A nanobody against a DsbA family protein from Kosakonia radicincitans

The surface this nanobody covers on its target, a DsbA family protein from Kosakonia radicincitans, is built from helices, loops and a short stretch of strand. Leucines, prolines and aromatic rings lie there among a few charged side chains.

Target sequence: MDLYTEITCPWCFVGLHRLDKVLQERFPGVGADIHHHPVLLLPDAPAAGLFIPDLLRARYGVTDAKSAFARPDAEARASGFDLDLNRQRYAYPTPAAHAIILAARERGTQHQLAVAITDAYFLAARNIADAEILADVATACGFSRDEARTLALDPACHKQIEQEASSST

Starting nanobody: QVQLQESGGGLVEAGGSLRLSCLGSGLLSAFYSMGWFRQAPGKEREFVASIGTMYDVTNYADSVKGRFTISRDNAKNTVYLQMSSLKPEDTAVYYCAGEFGDGRRVWGQGTQVTVSS

This is the structural model for those sequences.
Amino acid sequence: MDLYTEITCPWCFVGLHRLDKVLQERFPGVGADIHHHPVLLLPDAPAAGLFIPDLLRARYGVTDAKSAFARPDAEARASGFDLDLNRQRYAYPTPAAHAIILAARERGTQHQLAVAITDAYFLAARNIADAEILADVATACGFSRDEARTLALDPACHKQIEQEASSST
Amino acid sequence: QVQLQESGGGLVEAGGSLRLSCLGSGLLSAFYSMGWFRQAPGKEREFVASIGTMYDVTNYADSVKGRFTISRDNAKNTVYLQMSSLKPEDTAVYYCAGEFGDGRRVWGQGTQVTVSS
């Protein structure tokens, strides 16, 4: 199974949790091989992130954020997940997060890590562009903090993610 | 490079409906935004509608609000423009466009819509 996801995309949060619910309820004990492929929707996002109300206004023409959040929040709630898109105020750059997710493939924890980073972003409003935040999340998924930090900060890993994201378009 | 292919254009009477489709050779969800533009003979290409990827936020030109609906089906890798209550002034070549987050834009070939009175 090949998944093409962007961490800061609300529909990816909904999709990942719906998939996991289906796998647990309908196919318990089946080890699905889930391969994560990066998508970069905001490649020029600054390190400090884009303030989401400004992003909605400037790039989507939306002045009422509640209307933009209503459908993803409702879809998540209908599936039993506590999503509140107003909780996260910033859309951060994602190459560092994708770099660690890519490395998690060979450790057998790629899907677990991708979900954990997405949860840290949407549910805990964490800055998933911050190497220390990524290291915190990755230690549960087969990484030492130093390994995760090194991957998050490595310019060659960022370039690889940009190349891989471009090739899927 | 992703290529965009429109379909569903044609001749229709005023008051009628058409549904345009835009299919991508690559993932349309990798675009920051998808949209429709149109160009009537002797006029500049103008914005019709757009749909954002992250929030499914839609925007419409004032001239089509309430008559046209943009939508996306990610499973079919397709963006749609449902046009209803068509008027002769809606006659144009309709173009699908995808915009990346860095501002680069990809265009389809266009599909002709002709509305007769």

Numbering is sequential along each chain and follows no antibody scheme. All structures here are predicted, and the outcomes are computed from them rather than measured.

At the start, the binder's CDR2 loop sets Y55 against target P10, L56, Y60 and F69, while Y32 in CDR1 rests on target L42, R59 and Y60. Each candidate makes changes to the reference, the best binder so far, and is compared with it.

L27R/Y32K/D56K is expected to hurt badly. In the reference, binder L27 lies against target Y4, Y32 sits by target R59, and D56 forms a salt bridge with target R71. The candidate cannot be placed reliably, but repulsion between the new lysines and those arginines is a plausible cause.

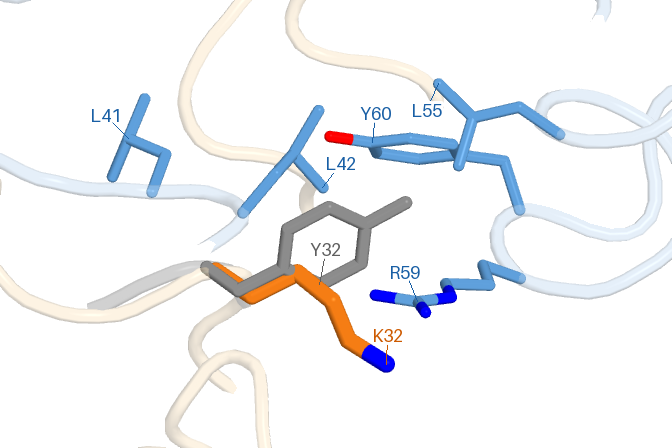
Y32K overlaid on the reference pose near target L42, R59 and Y60, with the old side chain gray, the new one orange and target residues blue. The close-ups each come from a single predicted structure, whose polar contacts are dashed; the text goes by what most predictions agree on, which may be fewer bonds.

S29G/F31Y is expected to hurt. Glycine gives up the serine's faint contact with target V39 and L41, and either ring at 31 only grazes L41. Binder N59 also loses its hydrogen bond to the target Y60 backbone, so the cost may be indirect.

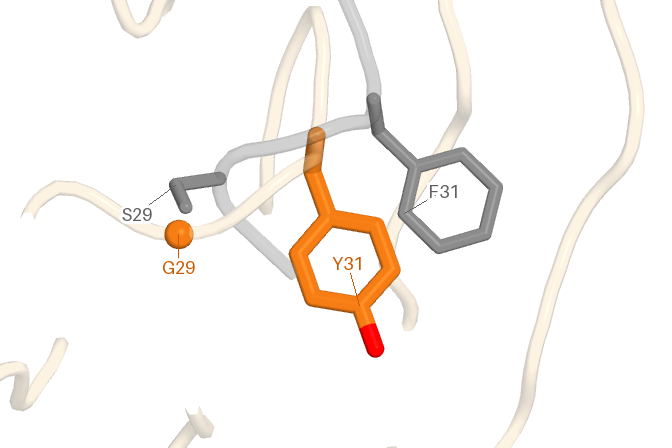
S29G/F31Y, with no target residue close enough to draw.

F31I/D102K is expected to hurt considerably. Binder K102 gains a salt bridge with target D44, and position 31 stays marginal. However, binder Y32, T53 and M54 lose packing on target L42, L41 and T8, respectively, which may outweigh the new charge pair.

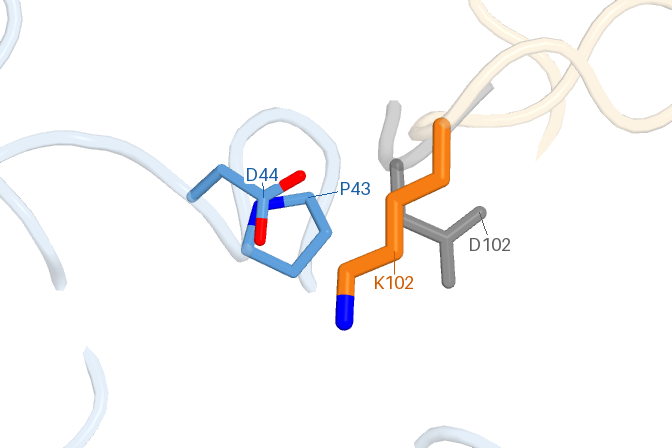
D102K beside target P43 and D44.

The smaller side chains of A30G/F31V are expected to hurt. Both positions still only brush the target. Contacts shift elsewhere, with binder M54 reaching target C9 while Y32 leaves target L42 and T53 leaves target L41, perhaps because CDR1 settles differently.

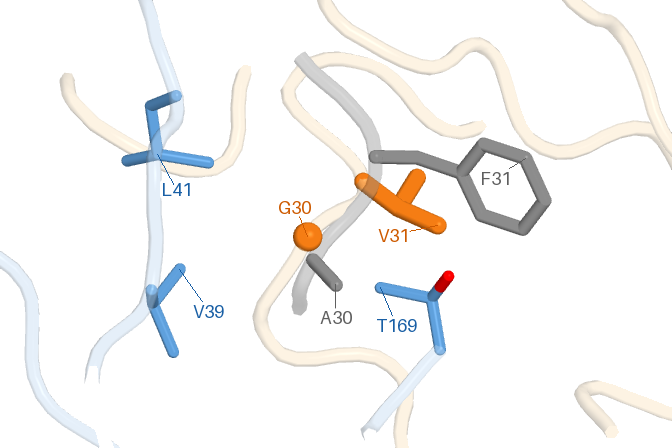
A30G/F31V near target V39, L41 and T169.

Y55W/D102N is expected to help, and it becomes the reference. The tryptophan keeps the tyrosine's partners and adds target I52 and L55, while binder N102 stays at the fringe near target P43 and D44. Broader nonpolar packing is a likely explanation, though removing a negative charge near D44 could also contribute.

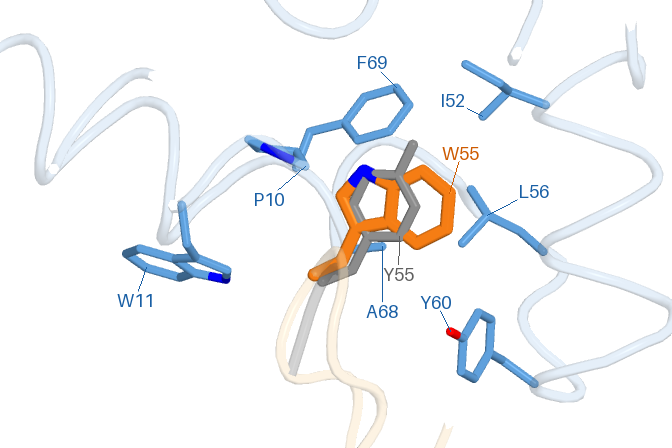
Y55W among target P10, I52, L56, Y60 and F69.

F31M/T53K is expected to hurt a great deal. Position 31 remains peripheral, and binder K53 keeps the threonine's contact with target L41 while adding C9. The contacts show little damage, but holding a charge against these nonpolar residues may be costly.

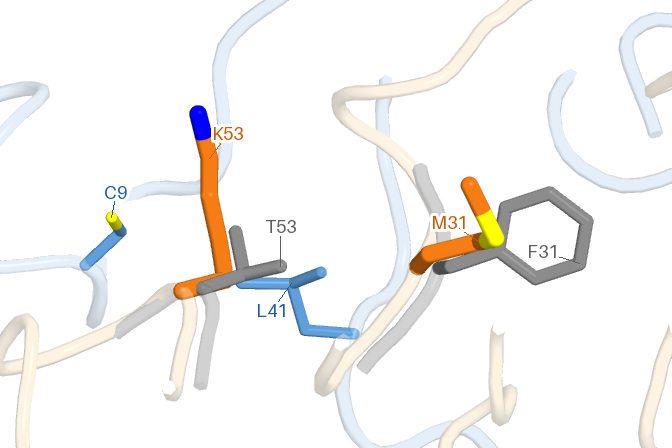
F31M/T53K near target C9 and L41.

With A30W/M54W/D56Y, the changes are expected to hurt severely. In the reference, binder A30 skims the surface, M54 fits against target T8 and L42, and D56 lies on target W11. No dependable pose emerges for the candidate, so crowding by the large rings is only a guess.

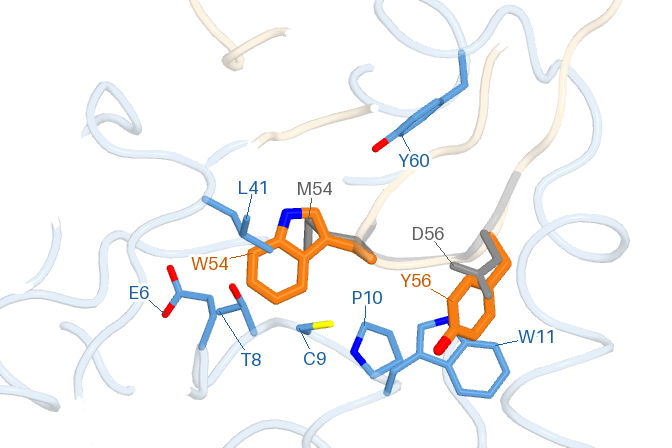
M54W/D56Y overlaid on the reference pose near target T8, W11 and L41.

Y32P/W55L is expected to hurt greatly. It removes the binder tyrosine that spans target L41, L42, R59 and Y60, and shrinks the side chain facing target L56 and F69. The new placement is uncertain. Proline may distort CDR1, but this candidate cannot separate the two changes.

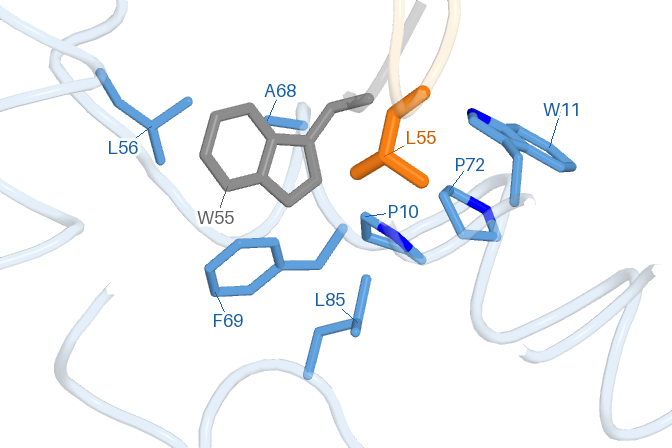
W55L overlaid on the reference pose near target P10, L56 and F69.

Y32R/V57I/F100Y is expected to hurt. Binder R32 loses the ring's packing and brings a positive charge close to target R59, a likely penalty. Binder I57 keeps the valine's contacts with target Y60, V62 and A68, while Y100 loses the phenylalanine's hold on target T169.

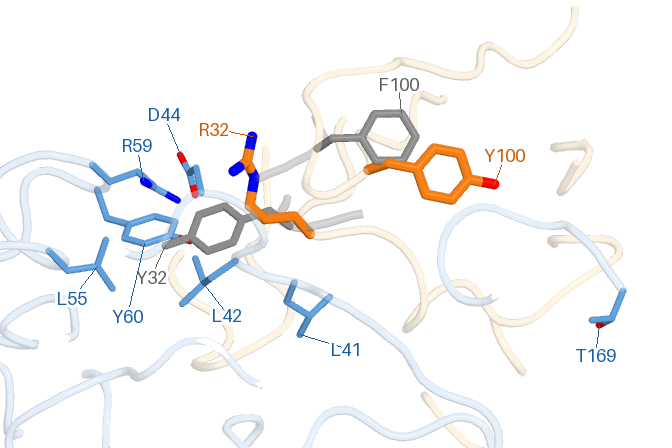
Y32R/F100Y with target R59, Y60 and T169.

The pair Y32F/M54E is expected to hurt. Binder F32 retains most of the ring's packing but loses target L41 and the hydrogen bond to target Y60. Binder E54 hydrogen-bonds to target T8 and trades target L42 for C9 and L41. That bond may not repay the cost of stripping water from a carboxylate.

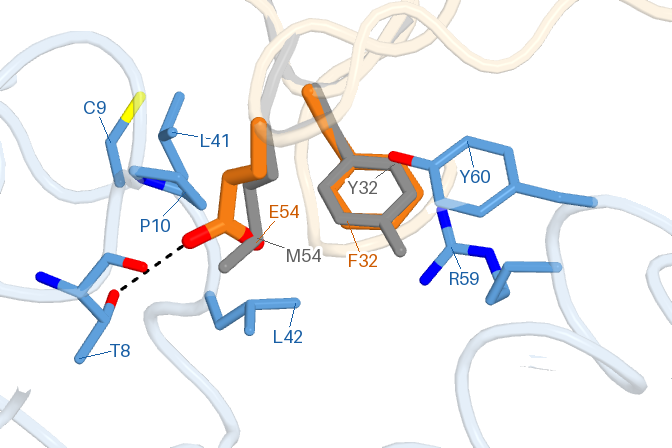
Y32F/M54E near target T8, C9, L41 and Y60.

G26T/S29K/Y32F is expected to help, and all three changes are carried forward. Two formerly marginal binder positions now hydrogen-bond to the target backbone, T26 at S168 and K29 at Y4. Binder F32 adds packing on target L55 and bonds to target Y60 through its own backbone. The new anchors may explain the gain, and phenylalanine's presence here casts suspicion on M54E in the previous candidate.

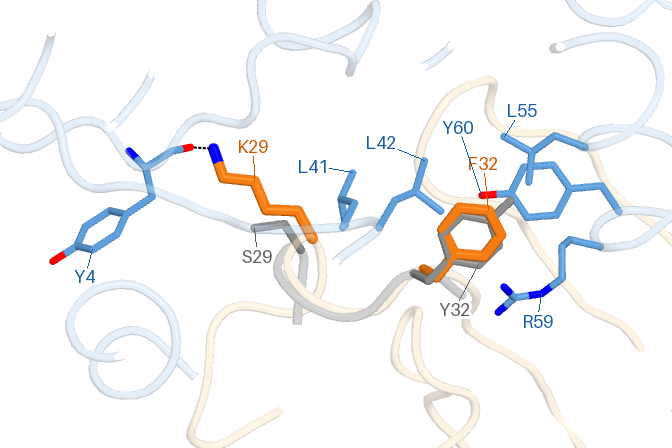
S29K/Y32F with target Y4, L55, R59 and Y60.

F32Y/F100G/G101A is expected to hurt markedly. Binder Y32 gives up target L55 and G100 loses target T169. Binder A101 touches target L41 and P43 but lacks the glycine's backbone hydrogen bond to target R59. Since tyrosine served at 32 in earlier references, the CDR3 changes may account for much of the loss.

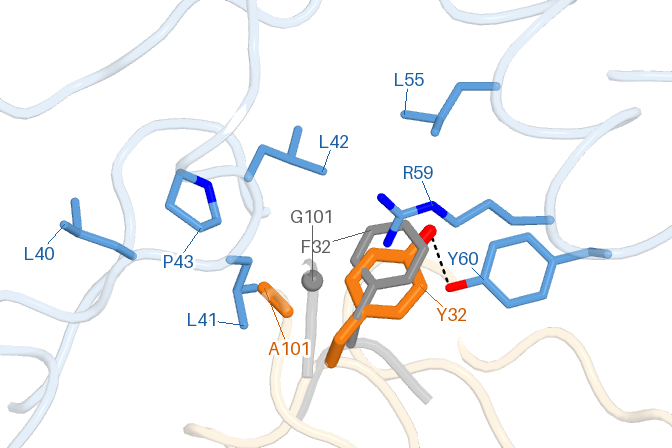
F32Y/G101A near target L41, P43, R59 and Y60.

T53Y/N102H is expected to hurt sharply. Binder Y53 keeps the threonine's contacts and adds target C9, while H102 settles against target P43, so the contacts do not explain the result. Together with T53K, it suggests that position 53 has little room.

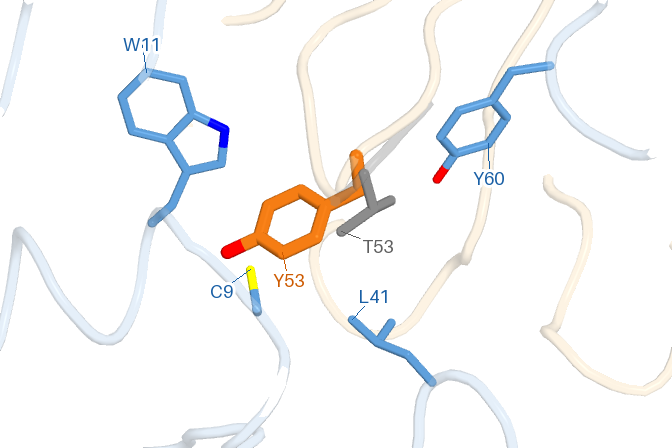
T53Y beside target C9, W11, L41 and Y60.

A30W/S33P/E99T is expected to hurt heavily. Binder A30 touches target T169 in the reference, S33 grazes target Y60, and E99 forms a salt bridge with target R59. The candidate has no trustworthy pose, and added bulk, a constrained backbone or the missing charge could each be responsible.

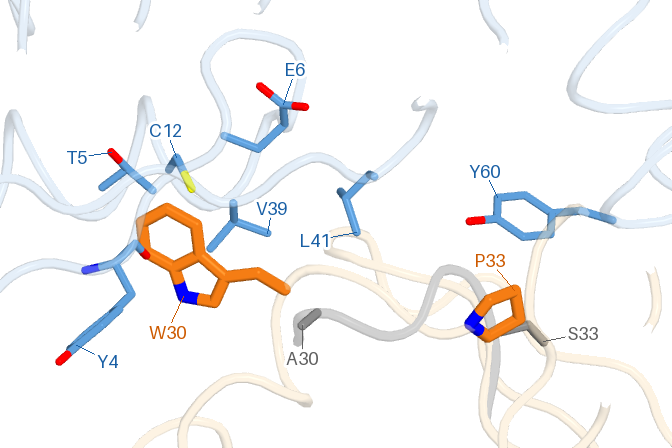
A30W/S33P overlaid on the reference pose near target Y4, V39, L41 and Y60.

M34L/W55L is expected to help, making this the new reference. Binder position 34 has no stable target contact before or after. The leucine at 55 keeps target P10, L56, A68 and F69 but releases target I52, L55 and Y60, while binder M54 moves onto Y60. The gain may reflect a better fit of CDR2 or an internal effect of M34L. It also makes proline the likelier culprit in Y32P/W55L.

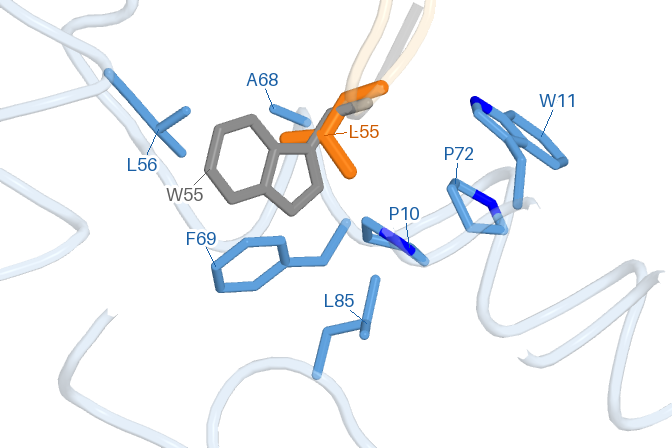
W55L among target P10, L56, A68 and F69.

K29P/M54F is expected to hurt. Proline loses the lysine's packing and hydrogen bond with target Y4. Binder F54 adds target L56 but drops the backbone hydrogen bond to target W11. Either loss could matter.

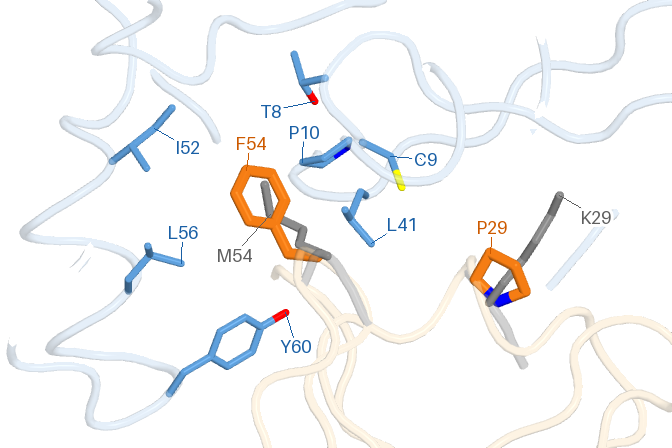
K29P/M54F with target P10, L41, L56 and Y60.

F31W/M54L is expected to hurt as well. Even tryptophan at 31 scarcely reaches target L41, and binder L54 preserves the methionine's contacts while adding target C9. The cause is unclear, although binder T26 loses its hydrogen bond to target S168.

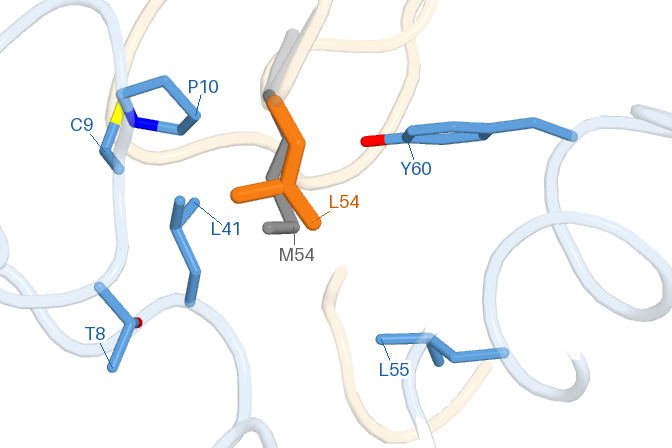
M54L near target C9, P10 and Y60.

The best design overall carries G26T/S29K/Y32F/M34L/Y55L/D102N. It is predicted to bind far better than the starting nanobody, and its interface is modelled with confidence.

Final sequence: QVQLQESGGGLVEAGGSLRLSCLGSTLLKAFFSLGWFRQAPGKEREFVASIGTMLDVTNYADSVKGRFTISRDNAKNTVYLQMSSLKPEDTAVYYCAGEFGNGRRVWGQGTQVTVSS

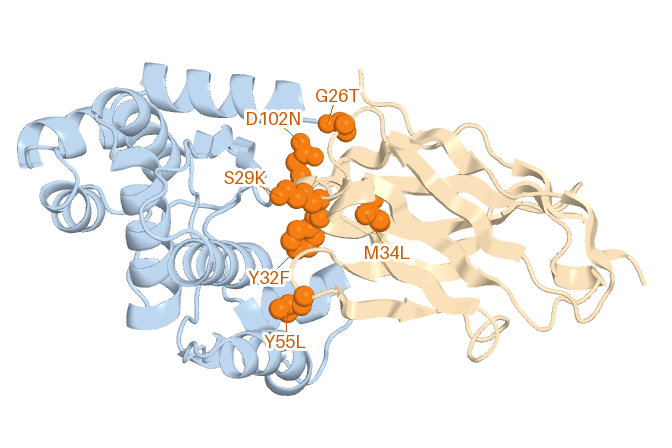
The final complex, with the target pale blue, the binder pale orange and side chains that differ from the start as orange spheres.

The predictions favor a binder that gathers around target R59 and Y60. An aromatic ring at binder 32 covers both, E99 pairs with the arginine, and the backbone at 100 and 101 hydrogen-bonds to it. In CDR2 they favor a small residue at 53, methionine at 54, a hydrophobic side chain such as leucine at 55 against target P10, L56 and F69, and aspartate at 56 facing target R71. Binder T26 and K29 secure the edge through bonds to the target backbone.

They disfavor positive charge near the target's arginines, bulk at 53, charge or large rings at 54, and proline in CDR1. Replacing binder F31 never accompanies a predicted gain, despite its slight contact. Because every candidate combines changes, these preferences for single positions remain inferences.